# Side-chain swaps in a minibinder against Thoeris ThsB

The target is the bacterial Thoeris protein ThsB, which contains a TIR-like domain: MADKKTVFIAFAMEDERDRDLFVGQRLNSRTPYEYTDMSVKEPYETQWKERVLARVRRSHGVIALISPSTVQAEGQLWEIECAVEEGKPLLGIFIKEQRIKPAVMGSAPCVAWTWKAVEDFIDGL

The starting design is a 63-residue helical minibinder: MKPLVFNAQNGLEFVLQNGTEEERRQALAAYEAVEASVNDPKAFEAAYDRVYRLFKRVIRRLQ

A model of the two together, with the target as the first chain:
């Protein structure tokens, strides 16, 4: 009965291991959802922003994995900006000890990472 | 450091459910090292990476 939900994961490339382990939560979970590709791996700069926007538009929501790397992560900041500008449900998850919400997130919540926080977000999509 | 310990726990749980007996033992040992090193950044990084590599080994095999 549950429909699949597409969740865009916005993360800084420096945090790829953390992102991979975060996705492992889906593999341990009973909540059915799919992650969408969030990273532009190809070199053409103007095309990468358009690709990101298109993928965010097709997603049901966005989870941003926030770390000290986020402040300098142009790709991640653009991904978050897309979510805000497109009005997508957006949740920030602090994956390190810092607790500074990026200004680009606007009013979107940023919380400590828990299994429940992620499930509640996805269930509300 | 607490959020990364939780991430490492996710990796451990995946390996416990899907790994060989040896992989489960290795993942548990690596995770215990993560917990033991929360105040030692270099040791934490090494232990965290060991959990990650076991996780990647197991998930790659299941693809």
């Amino acid at each position: 009965m549950a429909d699949k939900k597409t969740v865009f994961i916005a993360f800084a490339m420096e945090d790829e291991r953390d992102r991979d382990l975060f996705v492992g939560q889906r593999l341990n979970s009973r909540t059915p959802y799919e992650y969408t590709d969030m990273s532009v791996k190809e070199p053409y700069e103007t095309q990468w922003k358009e690709r990101v926007l298109a993928r965010v538009r097709r997603s049901h929501g966005v989870i941003a994995l926030i770390s000290p790397s986020t402040v300098q992560a142009e790709g991640q900041l653009w991904e978050i900006e897309c979510a805000v500008e497109e009005g997508k449900p957006l949740l920030g998850i602090f994956i390190k000890e810092q607790r500074i919400k990026p200004a680009v997130m606007g009013s979107a919540p940023c919380v400590a990472w828990t299994w429940k926080a992620v499930e509640d977000f996805i269930d509300g999509l | 450091m607490k959020p990364l310990v939780f991430n490492a726990q996710n990796g451990l749980e995946f390996v416990l459910q899907n790994g060989t007996e040896e992989e489960r033992r290795q993942a548990l040992a690596a995770y215990e090292a993560v917990e033991a090193s929360v105040n030692d950044p270099k040791a934490f990084e090494a232990a965290y990476d060991r959990v990650y590599r076991l996780f990647k080994r197991v998930i790659r095999r299941l693809q």

The site combines a mostly helical stretch of the target, from Glu16 to Asn28, with a patch around Ile95, Lys96, Trp113 and Trp115. Binder helix 1 covers that patch and reaches across to target Leu21 and Leu27. Binder helix 3 lays Tyr48, Tyr52 and Phe55 against target Leu21, while its Glu45 and Asp49 form salt bridges with target Arg17 and its Lys56 pairs with target Asp20.

All structures and binding effects here are inferred by computation rather than observed. Each variant is built from and compared with the template, meaning the best design so far.

## Pro3Arg + Leu4Lys + Lys56Glu

Pro3Arg + Leu4Lys + Lys56Glu is predicted to be deleterious. The variant has no reliable bound model, so the old contacts are the only guide. Binder Pro3 and Leu4 both touch target Lys96, which might repel positive replacements, and Lys56Glu puts an acid where the binder paired with target Asp20. The starting design remains the template.

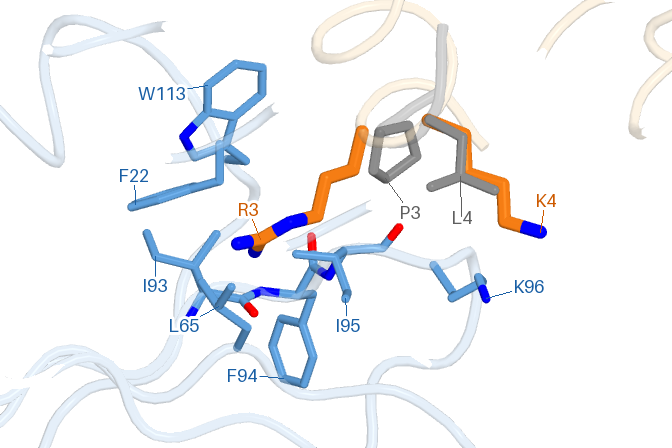
Pro3Arg and Leu4Lys are laid onto the template's pose near target Ile95, Lys96 and Trp113, with old side chains gray, new ones orange and target residues blue. Only one of the repeated predictions is pictured each time, with dashes for its possible hydrogen bonds; a bond that most other predictions lack is treated as absent in the text.

## Phe14Tyr + Lys56His

With Phe14Tyr + Lys56His, predicted binding is much weaker, and the binder cannot be placed with certainty. In the template, Phe14 rests on target Leu27 and Lys56 pairs with target Asp20. Histidine is shorter than lysine and mostly uncharged, so it may lose that salt bridge, although neither swap is tested alone.

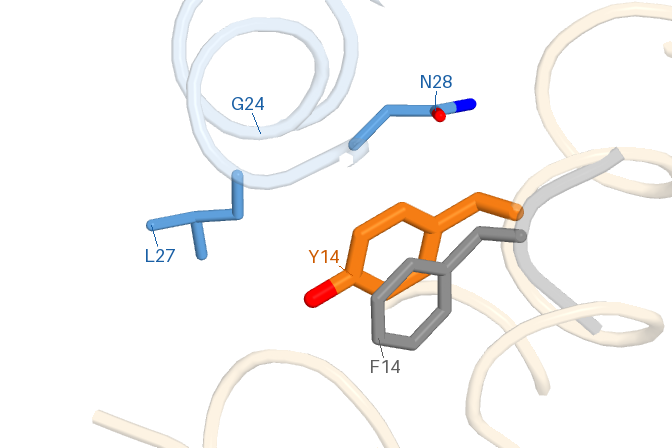
Phe14Tyr is shown with target Gly24, Leu27 and Asn28.

## Asn7Phe + Phe14Tyr

Asn7Phe + Phe14Tyr is predicted to be beneficial, and both swaps enter the template. Binder position 7 gives up a hydrogen bond to the backbone of target Asp18, but its new ring packs against that residue, keeps Leu21 and Trp113, and also reaches Phe22 and Ile95. Filling this largely hydrophobic pocket plausibly outweighs the lost bond. Meanwhile, binder position 14 moves from target Leu27 to Gln25, and binder Asn10 gains a hydrogen bond to the backbone of target Leu21, so the credit may be shared.

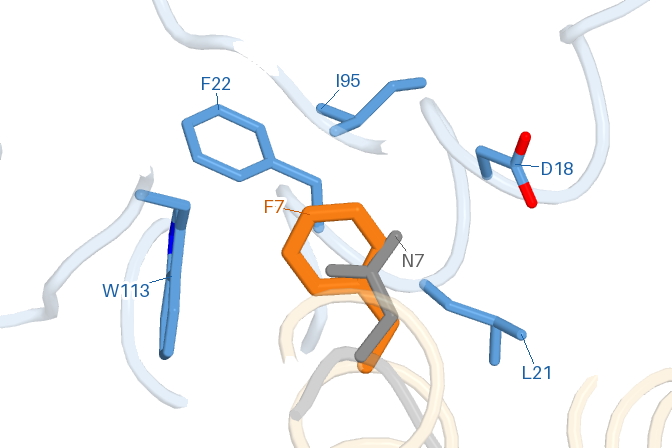
Asn7Phe appears among target Asp18, Leu21, Phe22, Ile95 and Trp113.

## Pro3Lys + Tyr14Ser + Phe55Leu

Pro3Lys + Tyr14Ser + Phe55Leu is computed to be strongly unfavorable, with no dependable bound arrangement. In the template, Pro3 touches target Ile95 and Trp113, Tyr14 meets target Gln25, and Phe55 covers target Asp20, Leu21 and Gly24. Replacing these rings probably removes packing from both binding helices at once.

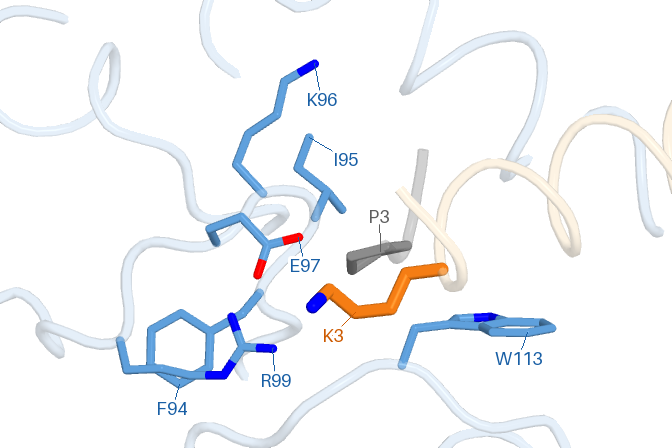
Pro3Lys is drawn beside target Ile95, Lys96 and Trp113.

## Met1Ile + Glu13Tyr

Met1Ile + Glu13Tyr is predicted to be neutral and is not kept. Binder position 1 loses a backbone hydrogen bond to target Glu97, while binder Asn10 gains contact with target Trp115. Neither glutamate nor tyrosine at binder position 13 holds a lasting contact, which fits the lack of change.

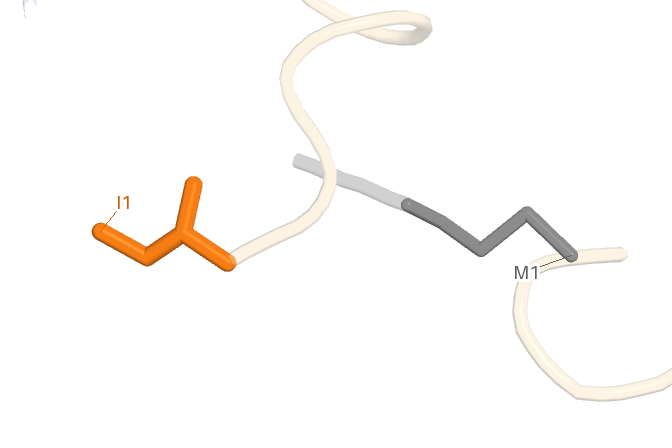
Met1Ile is shown with the old binder laid onto the new pose and no target residue near enough to draw.

## Met1Gln + Glu45Ile + Tyr48Phe

The Met1Gln + Glu45Ile + Tyr48Phe variant is predicted to bind far worse, and its placement is unresolved. Isoleucine cannot reproduce the salt bridge from binder Glu45 to target Arg17, and phenylalanine lacks the hydroxyl for Tyr48's hydrogen bond to target Asp18. Either loss could matter. Binder Met1 bonds to target Glu97 through its backbone, which glutamine could in principle also do.

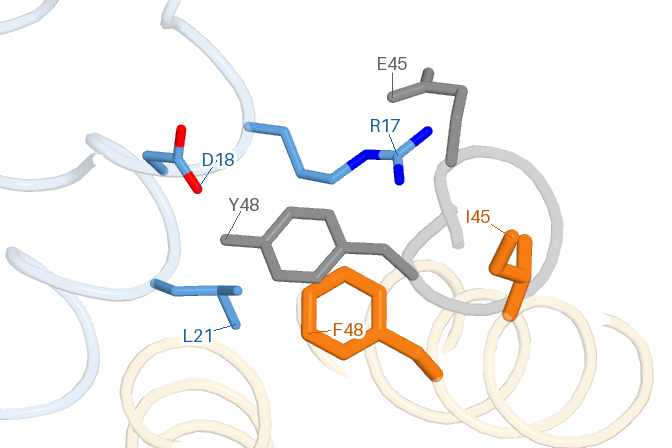
Tyr48Phe and Glu45Ile are shown with target Arg17, Asp18 and Leu21.

## Glu13Met + Tyr48Met

Predicted binding is stronger with Glu13Met + Tyr48Met, which becomes the template. Binder Met13 only grazes target Asn28, where glutamate had no stable partner. Binder Met48 stays against target Arg17 but loses the tyrosine's contacts with Asp18 and Leu21, hydrogen bond included, so that bond appears dispensable. Binder Asn10 gains target Trp115, but it does so in the neutral variant too. The contacts do not readily explain this gain.

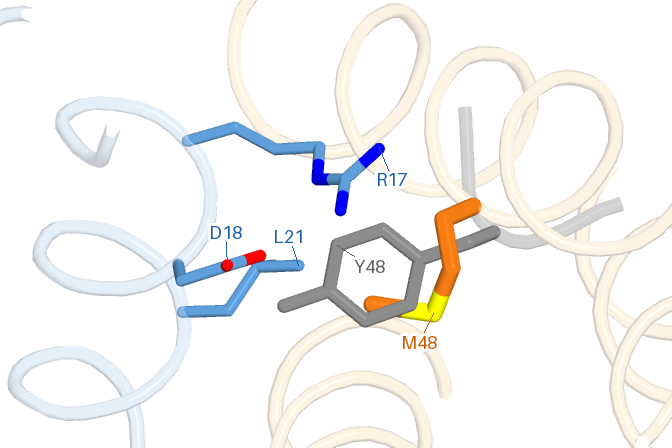
Tyr48Met appears beside target Arg17, Asp18 and Leu21.

## Pro3Glu + Gln26Glu

Pro3Glu + Gln26Glu is predicted to be strongly deleterious. Binder Glu3 forms a salt bridge with target Arg99 and still touches Trp113, but loses proline's contact with Ile95. Binder position 26, on helix 2, has no steady target partner before or after. A new charge pair may be poor compensation for hydrophobic packing, though an indirect effect of Glu26 remains possible.

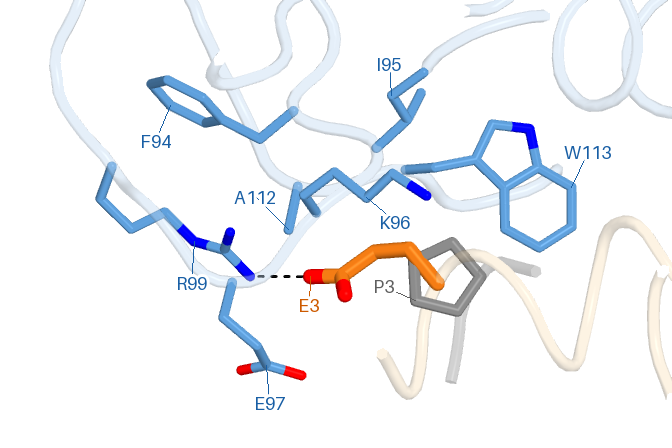
Pro3Glu is drawn with target Ile95, Arg99 and Trp113.

## Leu4Arg + Asn10Gln + Met48Phe

Leu4Arg + Asn10Gln + Met48Phe is computed to be unfavorable. Binder Arg4 gains a salt bridge to target Asp18 but sits near the like charge of Lys96, and binder Phe48 regains contact with target Asp18 and Leu21. The clearest loss is at binder position 10. Asparagine bonds to the backbone of target Leu21 and nestles against Gly24, Gln25 and Trp115, whereas glutamine only brushes Leu21 and Gln25. Its extra methylene may spoil a close fit.

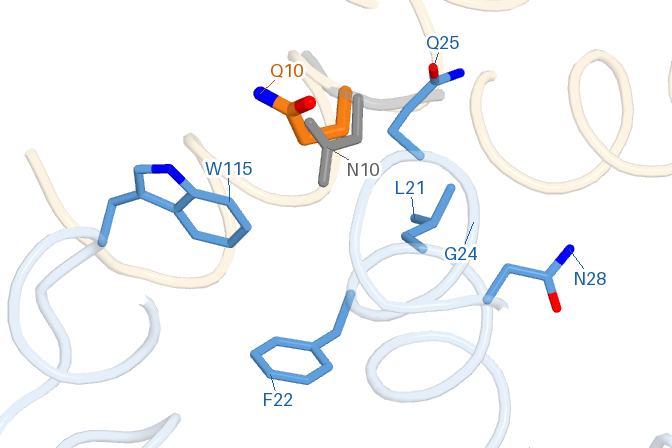
Asn10Gln is shown among target Leu21, Gly24, Gln25 and Trp115.

## Pro3Glu + Phe7Leu

For Pro3Glu + Phe7Leu, predicted binding is far weaker, and no trustworthy complex emerges. Leucine is hydrophobic but may underfill the space binder Phe7 occupies between target Leu21, Phe22, Ile95 and Trp113. Pro3Glu has already appeared in a large predicted loss, however, so leucine cannot be singled out.

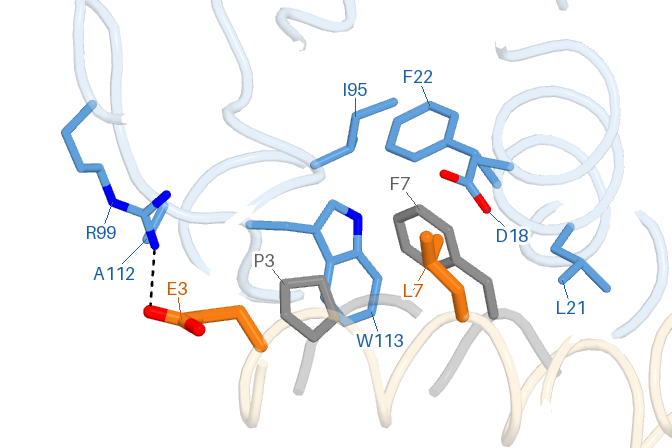
Phe7Leu and Pro3Glu appear with target Leu21, Phe22, Ile95, Arg99 and Trp113.

## Gly11Phe + Met13His

Gly11Phe + Met13His is predicted to bind much worse, leaving the bound geometry uncertain. In the template, Gly11 lightly touches target Leu21 and Met13 skims target Asn28. Sparse contact need not mean spare room: glycine may let helix 1 approach closely where a bulky ring would collide. Histidine's share is unknown.

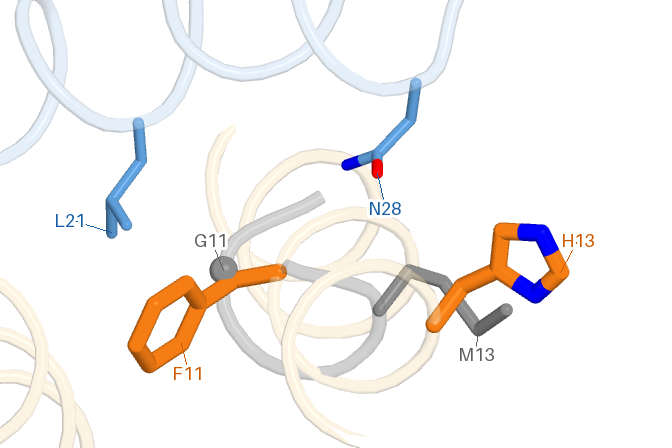
Met13His and Gly11Phe are laid onto the template's pose near target Leu21 and Asn28.

## Tyr14Phe + Tyr52His + Ile59Arg

Tyr14Phe + Tyr52His + Ile59Arg is computed to be favorable, and all three swaps are carried forward. Binder position 14, which touches target Leu27 in the outgoing template, shifts to Gly24 and Gln25. Binder His52 preserves the tyrosine's packing against target Arg17, Asp20 and Leu21 and its hydrogen bond to Asp20. Binder Arg59 trades contact with target Leu27 for a salt bridge to Asp20. That pairing may help despite the nearby positive charge of target Arg19, but no swap is isolated.

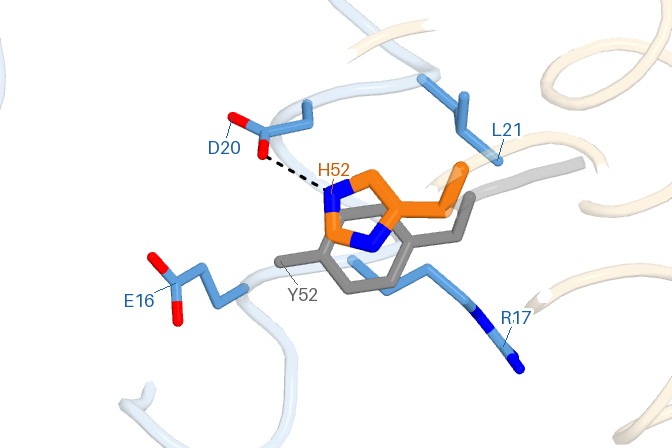
Tyr52His is drawn with target Glu16, Arg17, Asp20 and Leu21.

## Pro3Trp + Phe14Ser

Pro3Trp + Phe14Ser is predicted to be highly deleterious and yields no well-defined complex. Tryptophan may be too large for proline's place against target Ile95 and Trp113, while serine probably cannot cover target Gly24 and Gln25 as binder Phe14 does.

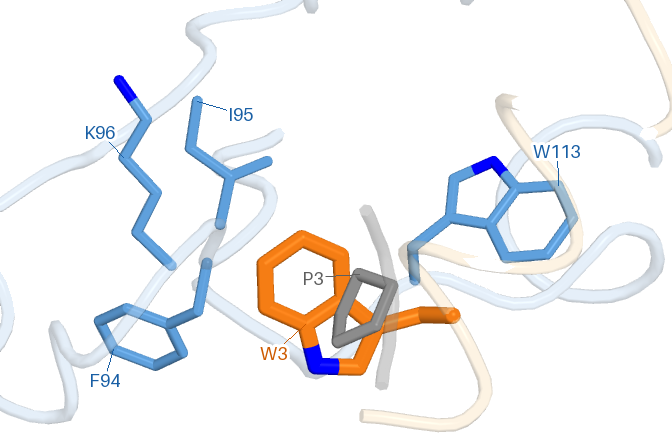
Pro3Trp is shown near target Phe94, Ile95, Lys96 and Trp113.

## Leu4Asn + Asn18Tyr + Phe55Thr

Predicted binding is much weaker for Leu4Asn + Asn18Tyr + Phe55Thr, whose contacts cannot be reliably assigned. In the template, Leu4 lies against target Asp18 and Lys96, Asn18 hydrogen-bonds to target Gln25, and Phe55 spans target Asp20, Leu21 and Gly24. Small polar replacements at 4 and 55 probably sacrifice packing, and tyrosine may overshoot the hydrogen bond.

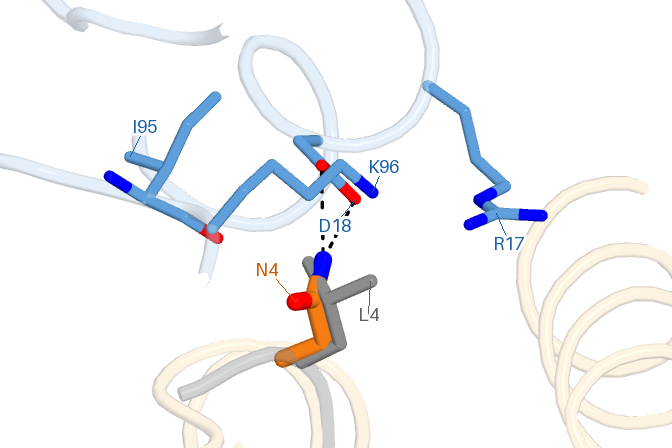
Leu4Asn appears with target Arg17, Asp18, Ile95 and Lys96.

## Phe7Val + Met13Asn

Phe7Val + Met13Asn is computed to be very unfavorable, with no settled position on the target. Valine is short and less suited to a helix, so it is unlikely to match binder Phe7's reach toward target Phe22 and Ile95. Binder Met13 now rests on target Gln25, a contact that may also suffer.

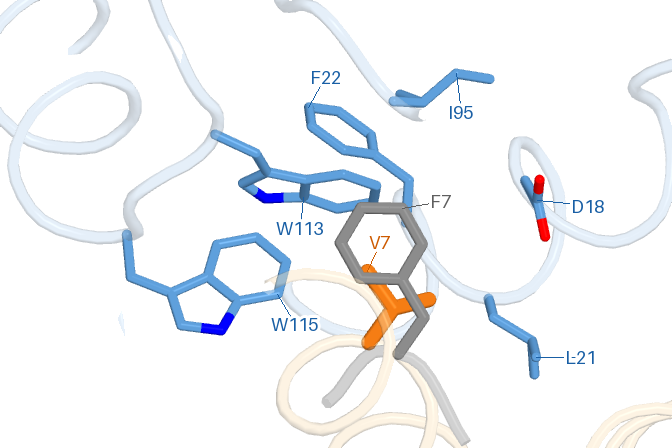
Phe7Val is drawn among target Leu21, Phe22, Ile95, Trp113 and Trp115.

## Phe7Val + Phe55Tyr

The Phe7Val + Phe55Tyr variant is predicted to bind far worse and also lacks a credible bound model. The shared valine points toward an underfilled pocket at binder position 7. Still, the hydroxyl added at binder position 55 could carry its own cost against target Asp20, Leu21 and Gly24.

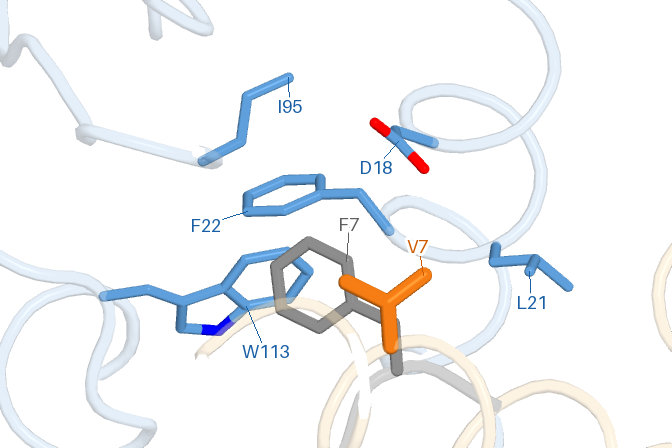
Phe7Val is shown with target Asp18, Leu21, Phe22, Ile95 and Trp113.

## Asn10Val + Asp49His + Arg59Gln

Asn10Val + Asp49His + Arg59Gln is predicted to be severely deleterious, and no clear binding mode results. In the template, Asn10 hydrogen-bonds to the backbones of target Leu21, Phe22, Val23, Gln25 and Arg26, which valine's side chain cannot do. The other swaps remove the charges that pair binder Asp49 with target Arg17 and binder Arg59 with target Asp20. Any of these losses could contribute.

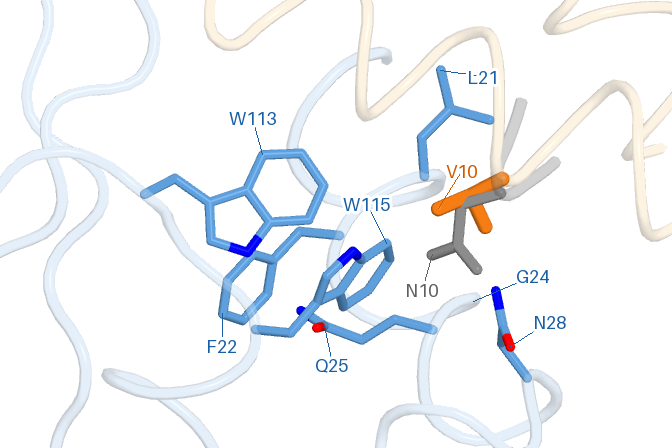
Asn10Val appears among target Leu21, Phe22, Gly24, Gln25 and Trp115.

## The final design and what the target wants

The best design carries Asn7Phe + Glu13Met + Tyr48Met + Tyr52His + Ile59Arg, with position 14 back at phenylalanine: MKPLVFFAQNGLMFVLQNGTEEERRQALAAYEAVEASVNDPKAFEAAMDRVHRLFKRVRRRLQ

It is predicted to bind far better than the starting design, and its interface is modelled with confidence.

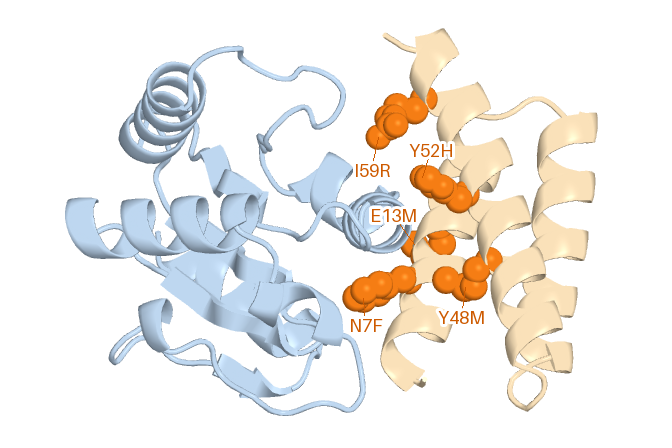
The final complex shows the target in pale blue, the binder in pale orange and side chains that differ from the start as orange spheres.

Because the swaps come in groups, preferences at single positions are inferences. On binder helix 1, the predictions favor phenylalanine at 7, in the pocket formed by target Leu21, Phe22, Ile95 and Trp113, and asparagine at 10, whose short amide bonds to the target backbone. Around these they favor compact, nonpolar Pro3 and Leu4, a small residue at 11, methionine at 13 and an aromatic ring at 14.

On binder helix 3, the predictions favor acids at 45 and 49 facing target Arg17, with Met48 packed alongside. Target Asp20 is best matched by a hydrogen-bonding ring at binder position 52 and a positive side chain at 59, while binder Phe55 covers target Leu21 and Gly24.

The predictions argue against shrinking binder residues 7, 14 or 55, adding charge at 3 or 4, adding bulk at 3 or 11, replacing Asn10, or removing the charged partners of target Arg17 and Asp20. They favor a design that keeps its close packing and backbone hydrogen bonds, since a new salt bridge does not by itself ensure stronger predicted binding.